Changing a nanobody against a bacterial HNH nuclease domain

An aspartate stands in a loop just ahead of a largely hydrophobic helix, placing a negative charge beside a greasy surface. It marks the site addressed here on the target, a bacterial HNH nuclease domain-containing protein. Every structure and every effect on binding below is computed, and none is measured.

Target sequence: MAHQVNRTLLNEPFDQLIVLYVWSKATIIPKHDQNEIRKDRCGAWIKFADYGNVNSEYGWEIDHEKPVAKGGTDDLKNLQPLHWRNNRGKGDNWPDWTCSYKSSK

Starting binder, a 118-residue nanobody: QVQLVEYGGGSVQAGGYLRLSCVASGSLSDLPVMGWYRQAPGKERELVASILISGLIRYADSVKGRFTISRDNAKNTVYLQMNSLKPEDTAVYYCAASRIDDATPRYWGQGTQVTVSS

Co-folded model of the target and the binder:
């Protein structure tokens, strides 16, 4: 079975504790509540409450920086928060890939 | 190898307080994320509070304003101050931690019982 986006190596949902840890890697936005809204490395705004929500303008997922398809693991250092559009744009491209979406703000 | 040991559980009347502590020991000296879970009989285990080594904190809605988590990073000890306790808080409380190399909390304490009577 192919590895699914936003899943562990075993295609299981990430535990809530891990979701919080990965969220903490997202860039803090000055004058905004860091527990509620941050940006991914591409400049796309993400909301904590919209984790896994691909119907939200602020939806985001946990991405394996080195993709599982290329031998990436569930090491916490290999996990990053990406807006879902950027995760789709990245796909299995690594180490070189280009951001697909940046919030206008 | 990390071992977690919880202290401070017990029985109190509603409106009371308890302070739990979780001491990490063993071969791991760096736990980037730790938290407290609880499980009442017949219910799924739930995350109550979490704290990162950076100090970032998050609480479950059911305990906001009543519980406070804190961490002594030098000692890898996490505390849970529980105020204004309710019978609904009755559960076994578990300390949990993840190492940097795994996206699953692998280290769990034995649990400590908290009982809140009305």
């Amino acid at each position: 079975m192919a590895h699914q986006v936003n899943r562990t190596l075993l295609n299981e949902p990430f535990d809530q504790l891990i979701v919080l840890y990965v969220w903490s890697k997202a860039t803090i936005i000055p004058k905004h509540d860091q527990n509620e809204i941050r940006k991914d490395r591409c400049g796309a705004w993400i909301k904590f409450a919209d984790y896994g929500n691909v119907n939200s303008e602020y939806g985001w997922e946990i991405d394996h920086e080195k993709p599982v398809a290329k031998g990436g693991t569930d090491d916490l250092k290999n996990l990053q928060p990406l807006h879902w559009r950027n995760n789709r744009g990245k796909g299995d491209n690594w180490p070189d890939w280009t951001c697909s979406y940046k919030s206008s703000k | 190898q990390v071992q977690l040991v919880e202290y401070g559980g017990g029985s109190v009347q509603a409106g009371g307080y308890l302070r739990l502590s979780c001491v990490a020991s063993g071969s791991l000296s760096d736990l980037p994320v730790m938290g407290w879970y609880r499980q009442a009989p017949g219910k799924e285990r739930e995350l109550v509070a979490s704290i990162l080594i950076s100090g970032l904190i998050r609480y479950a809605d059911s305990v906001k304003g009543r519980f406070t988590i804190s961490r002594d990073n030098a000692k890898n000890t996490v505390y849970l101050q529980m105020n204004s306790l309710k019978p609904e808080d009755t559960a076994v409380y578990y300390c949990a931690a993840s190492r940097i190399d795994d996206a699953t909390p692998r280290y769990w304490g034995q649990g400590t019982q908290v009982t809140v009577s009305s």

Numbering runs sequentially along each chain, not by an antibody scheme. The aspartate is the target's D15, and the helix carries Q16, L17, I18, L20, Y21 and S24. At the start, the binder's CDR1, CDR2 and framework cover this helix, framework Y37 hydrogen-bonds to D15, and CDR3 makes backbone hydrogen bonds with the target's D74 and L76. All changes are to the binder, and each candidate is built on and compared with the running best, initially the starting design.

1. The predicted affinity conferred by G to I at position 35 trails that of the running best by a wide margin. The binder's G35, in CDR1, only grazes the target's L17, and with isoleucine there the complex cannot be modelled with confidence. Glycine has no side chain, so a branched replacement may simply lack room. The starting design stays.

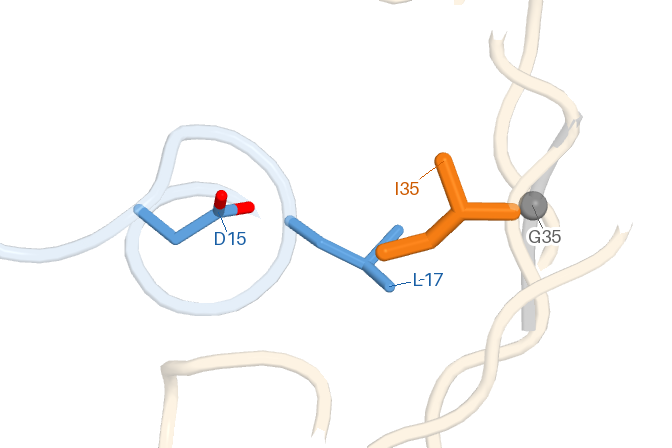
G to I at position 35, laid onto the earlier design's pose near target D15 and L17, with the old side chain gray, the new one orange and target residues blue. Only one of the repeated predictions is pictured each time, with dashes for its possible hydrogen bonds; the text follows the consensus of the predictions, so the two can differ.

2. With four CDR3 changes, I to W at position 100, D to E at 101, D to S at 102 and T to R at 104, predicted binding improves. W100 keeps the isoleucine's packing and backbone hydrogen bond with the target's L76, and its larger ring also reaches the target's Y21. The binder's P32 gains contact with L76 too. Positions 101 and 102 remain peripheral, and R104 has no steady partner in this model. Aromatic packing is a plausible contributor, but no change is tested alone. All four carry forward.

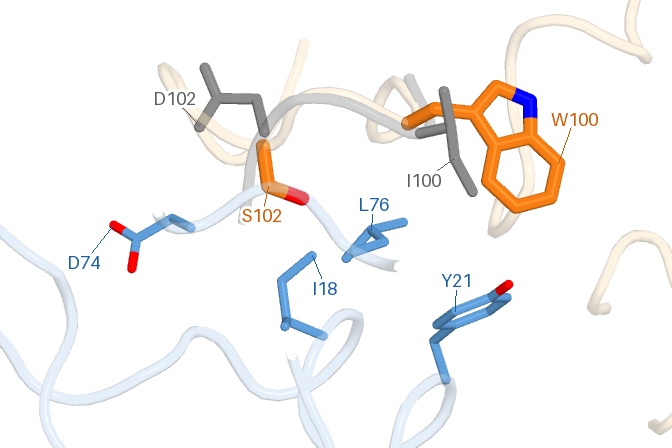
I to W at position 100 and D to S at 102, with target I18, Y21, D74 and L76.

3. As long as M to V at position 34 and S to Y at 98 are included, the binder is expected to outbind the running best. In CDR3, S98 only brushes the target's I18, whereas Y98 lies against D15, L17 and I18 and hydrogen-bonds to D15. A ring tipped with a hydroxyl suits this mixed surface. The binder's A103 gains contacts with I18 and D74, while W100 stops packing against L76. V34, in CDR1, skims L17 as methionine did, so the tyrosine seems the likelier cause, though the pair is not separated. Both are kept.

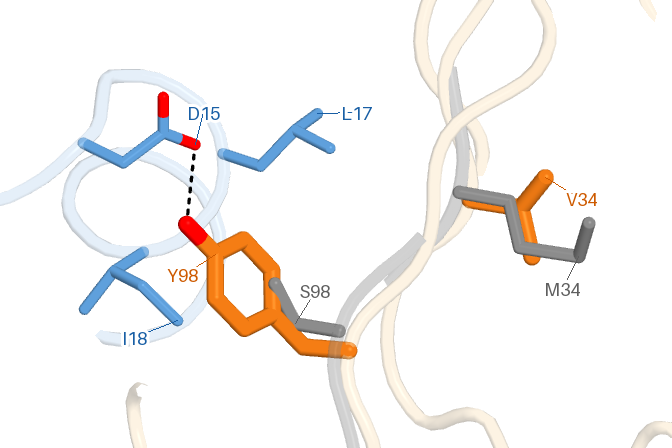
S to Y at position 98 and M to V at 34, with target D15, L17 and I18.

4. My guess from the model is that R to K at position 106 strengthens binding. Both residues form a salt bridge from CDR3 to the target's D15, but lysine also rests against L17. Its slimmer, flexible chain may fit better where charge meets hydrophobic surface, enough to outweigh the loss of hydrogen bonds to D15 from the binder's Y37 and Y98. This candidate becomes the running best, and its model also shows a salt bridge from the binder's R104 to the target's E12.

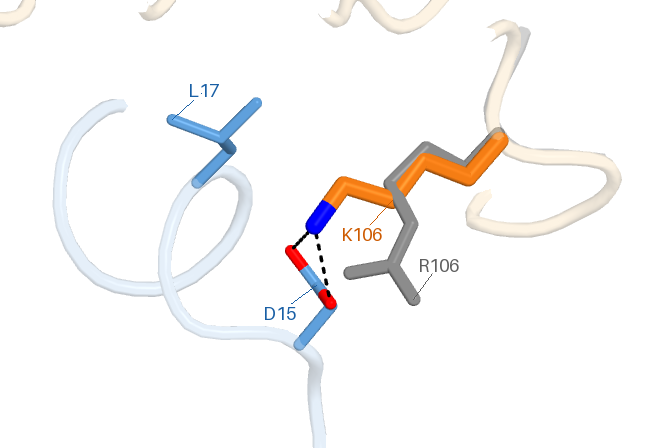
R to K at position 106, with target D15 and L17.

5. There is reason to expect that R to I at position 58, with R to F at 99, makes binding much weaker. R58, in CDR2, hydrogen-bonds to the backbone of the target's N35, lies against N35 and F48, and forms a salt bridge with E36. Isoleucine trades all this for contact with L20. Position 99, in CDR3, hardly meets the target either way, yet may share the blame. Neither change is kept.

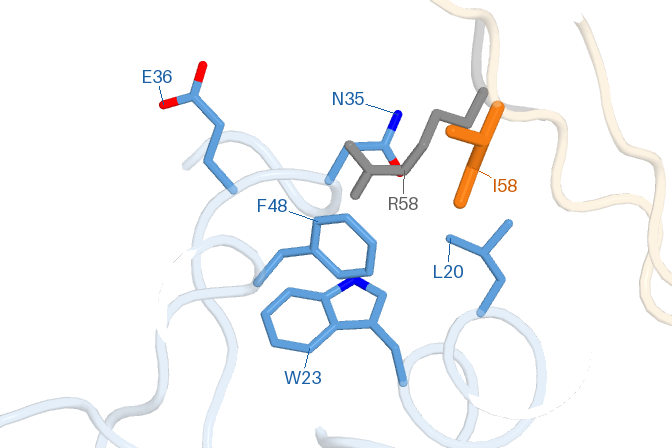
R to I at position 58, with target L20, W23, N35, E36 and F48.

6. The modelled affinity conferred by Y to G at position 98 and S to G at 102 trails that of the running best. G98 gives up the ring's cover of the target's D15, L17 and I18, while position 102 stays at the margin. The binder's Y37 regains its hydrogen bond to D15, but lost packing, and perhaps a floppier CDR3, seem to count for more. Both changes are dropped.

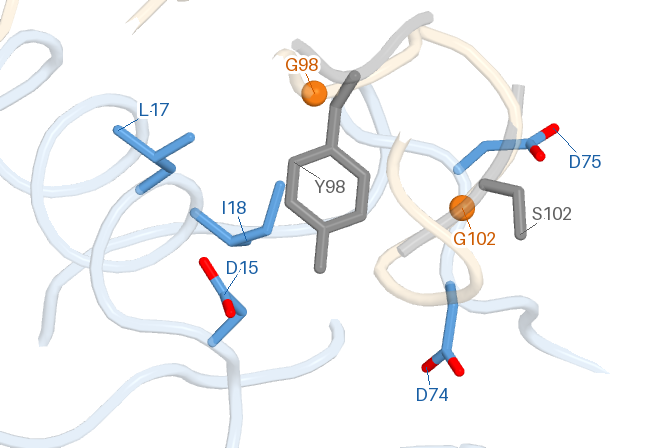
Y to G at position 98 and S to G at 102, with target D15, L17, I18, D74 and D75.

7. With Y to N at position 98 and W to L at 100, predicted binding worsens. N98 retains only the contact with the target's I18. L100 loses the backbone hydrogen bond to L76 and merely brushes Y21. Both smaller side chains appear to leave the helix less well covered, and the two aromatics stay.

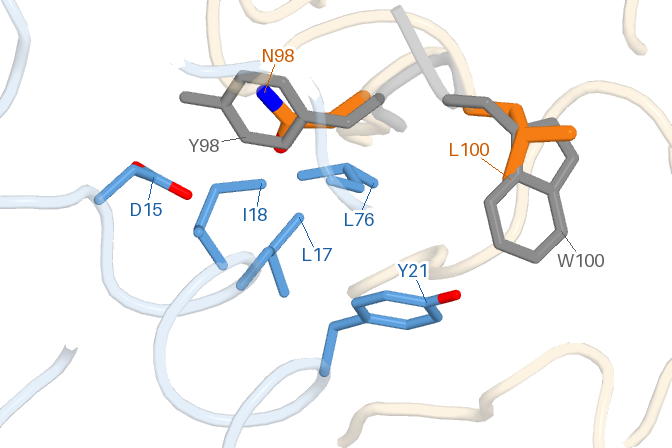
Y to N at position 98 and W to L at 100, with target D15, L17, I18, Y21 and L76.

8. With R to N at position 58, W to P at 100, R to N at 104 and K to R at 106 included, the binder is predicted to underperform the running best badly. N58 touches the target's L20 in place of N35, E36 and F48. P100, whose backbone cannot donate a hydrogen bond, loses the hold on L76 and Y21. N104 and R106 find no steady partners, so the salt bridges to E12 and D15 go. The losses are too widespread to assign, and nothing carries forward.

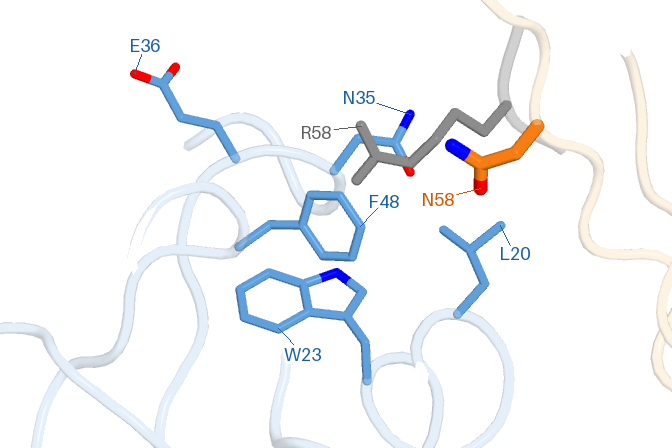
R to N at position 58, with target L20, W23, N35, E36 and F48.

9. My guess from the prediction is that L to F at position 52, with R to A at 104, weakens binding sharply. F52, in CDR2, extends leucine's contact with the target's Y21 to L20 and S24. However, the binder's L56 leaves Q34 and its I57 loses a backbone hydrogen bond to N35, as though the ring displaces the loop. A104 also gives up the salt bridge to E12. Either change could be responsible, and both are discarded.

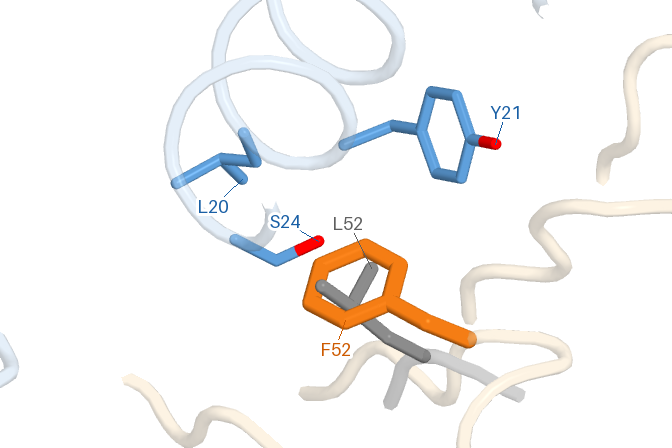
L to F at position 52, with target L20, Y21 and S24.

10. There is reason to expect that R to S at position 58, R to E at 99, E to K at 101 and A to H at 103 together make binding far weaker. S58 loses the arginine's links to the target's N35, E36 and F48, and neighbouring CDR2 contacts go too. H103 exchanges alanine's contact with I18 and backbone bond to D74 for packing against T8 and D74, suggesting that extra bulk shifts CDR3. The charge reversals at 99 and 101 create no firm contact. The running best stands.

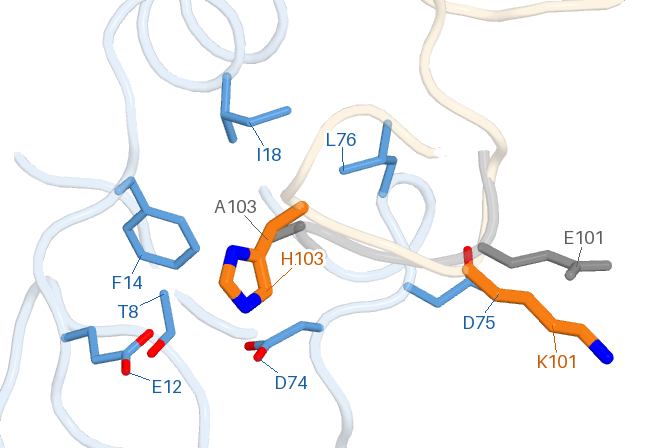
A to H at position 103 and E to K at 101, with target T8, E12, F14, I18, D74, D75 and L76.

11. The computed affinity conferred by I to T at position 57, W to S at 100, R to N at 104 and K to R at 106 falls far short of that of the running best. T57 preserves the backbone bond to the target's N35. S100 loses Y21 and the bond to L76, N104 loses E12, and R106 pairs with D15 but misses L17. The CDR3 losses probably add up, and the candidate is set aside.

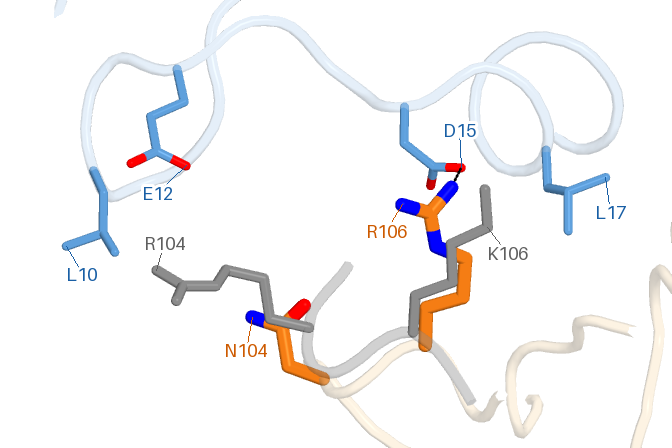
K to R at position 106 and R to N at 104, with target L10, E12, D15 and L17.

12. With I to Y at position 57 and K to L at 106, modelled binding worsens greatly. Y57 loses the backbone hydrogen bond to the target's N35. L106 cannot form a salt bridge with D15 and only skims L17, so hydrophobic character alone does not appear to replace lysine. Neither change is retained.

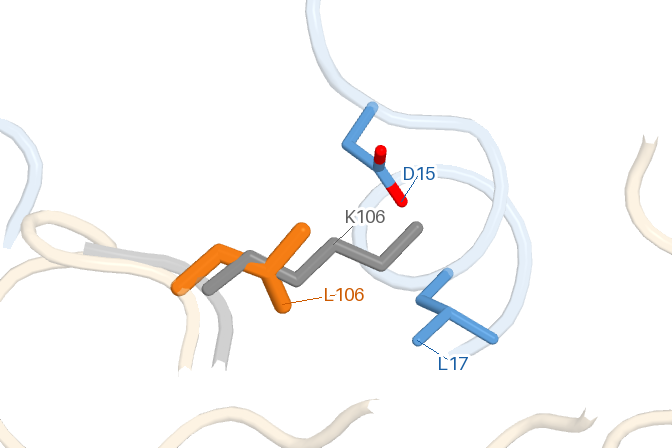
K to L at position 106, with target D15 and L17.

13. As long as Y to S at position 98, W to I at 100, S to D at 102 and R to T at 104 are included, the binder is expected to underperform the running best by far. All four restore starting residues. S98 uncovers the target's D15 and L17, I100 holds L76 and K77 but not Y21, D102 stays peripheral, and T104 loses E12. The unchanged K106 also loses its salt bridge to D15, suggesting that it relies on the surrounding loop for placement. The reversions are dropped.

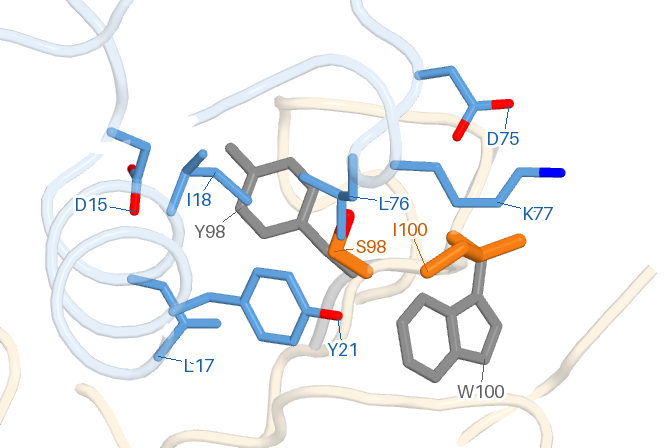
W to I at position 100 and Y to S at 98, with target D15, L17, I18, Y21, D75, L76 and K77.

14. My guess from the model is that R to N at position 58, with S to R at 102, leaves binding about unchanged. N58 again trades the target's N35, E36 and F48 for L20, while R102 only brushes D75 and L76. The binder's E101 takes over from W100 in bonding to the L76 backbone, and Y98 regains its bond to D15. Arginine near the acidic D74 and D75 might compensate, but the contacts do not settle this. R58 thus appears replaceable in some settings. The running best stays.

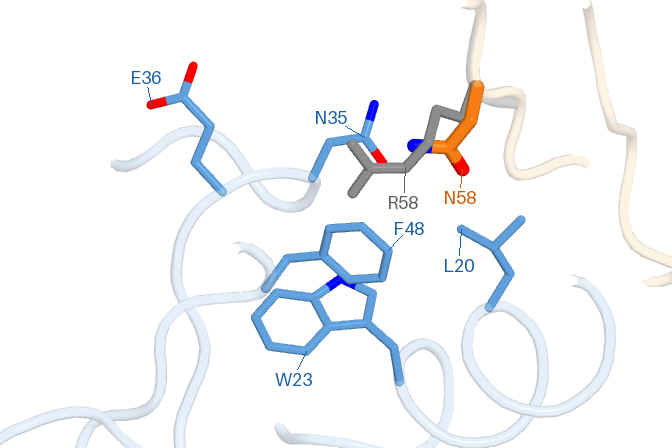
R to N at position 58, with target L20, W23, N35, E36 and F48.

15. There is reason to expect that K to S at position 106 makes binding much weaker. Short, neutral serine has no steady contact with the target, so the salt bridge to D15 and the packing against D15 and L17 disappear. As a lone change, it points directly to the value of the lysine, which stays.

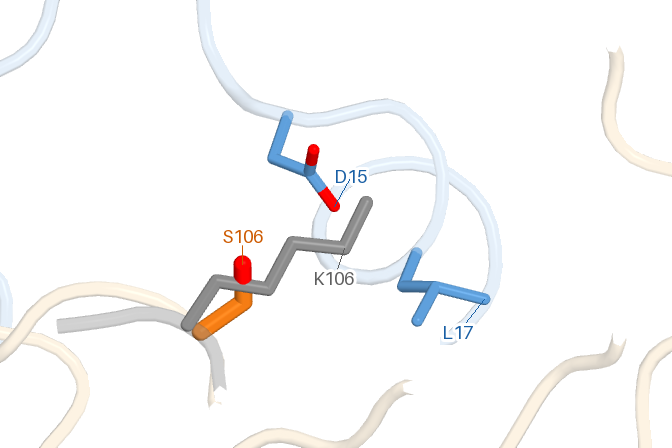
K to S at position 106, with target D15 and L17.

16. The predicted affinity conferred by R to M at position 58 trails that of the running best. Methionine still lies against the target's N35 and F48 and adds L20, but loses the hydrogen bond to N35 and the salt bridge to E36. The binder's K106 also slips off L17. With nothing else changed, packing alone seems not to match the arginine's polar tip. R58 is retained.

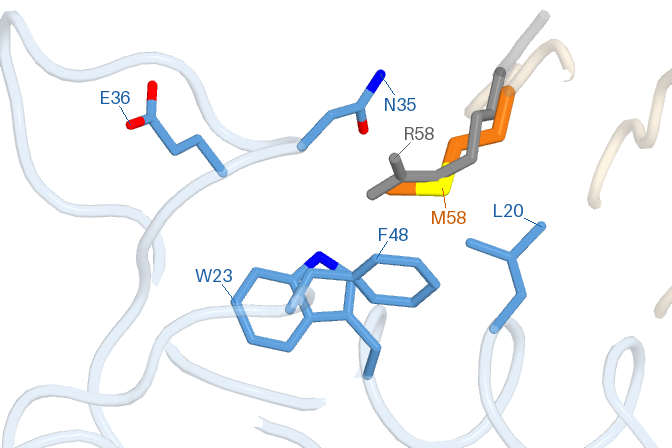
R to M at position 58, with target L20, W23, N35, E36 and F48.

17. With E to Y at position 101, computed binding worsens. Both side chains only graze the target's D75, and the contacts do not explain the result. E101 stays.

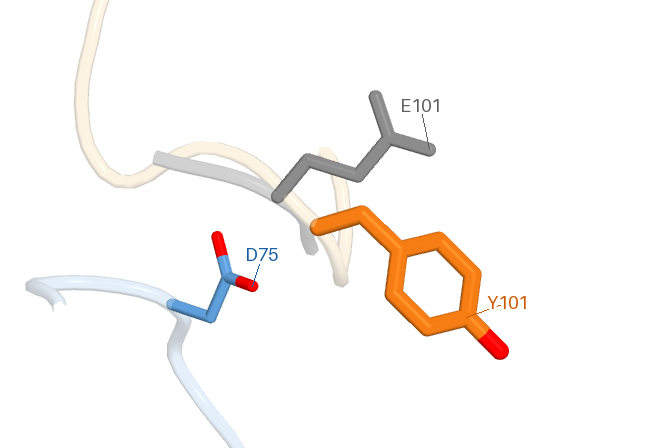
E to Y at position 101, with target D75.

The overall best is candidate 4, which has a confidently modelled interface and is predicted to bind far better than the start. It carries M to V at position 34, S to Y at 98, I to W at 100, D to E at 101, D to S at 102, T to R at 104 and R to K at 106.

Final binder: QVQLVEYGGGSVQAGGYLRLSCVASGSLSDLPVVGWYRQAPGKERELVASILISGLIRYADSVKGRFTISRDNAKNTVYLQMNSLKPEDTAVYYCAAYRWESARPKYWGQGTQVTVSS

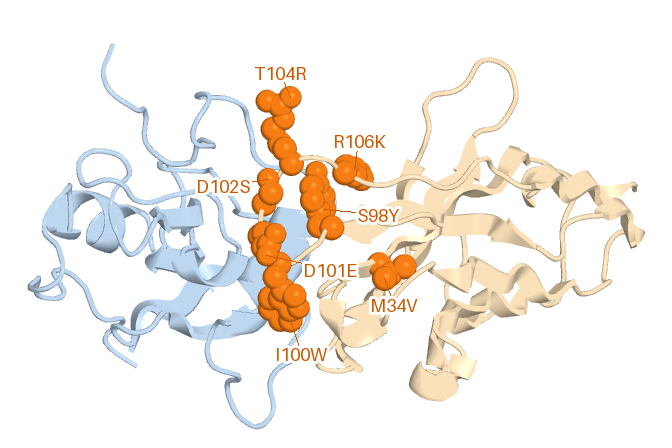
The whole final complex, with the target pale blue, the binder pale orange and side chains that differ from the start as orange spheres.

For this target, the predictions favor hydrophobic cover of the helix, bordered by positive charges. The clearest preference is lysine at binder position 106, pairing with the target's D15 while resting against L17. Aromatics are favored at 98, over D15, L17 and I18, and at 100, against Y21, although neither is tested alone. Arginine at 58 suits N35, E36 and F48, even if one combination does as well without it, and arginine at 104 may help by reaching E12. The binder's P32, V33, Y37, L47, L52 and L56 complete the packing, while positions 57, 100 and 103 supply backbone hydrogen bonds to N35, L76 and D74.

The predictions disfavor isoleucine in place of the binder's G35, a neutral residue at 106, methionine at 58 and tyrosine at 101. More tentatively, since these changes come in groups, they argue against shrinking 98 or 100 and against adding bulk at 52, 57 or 103.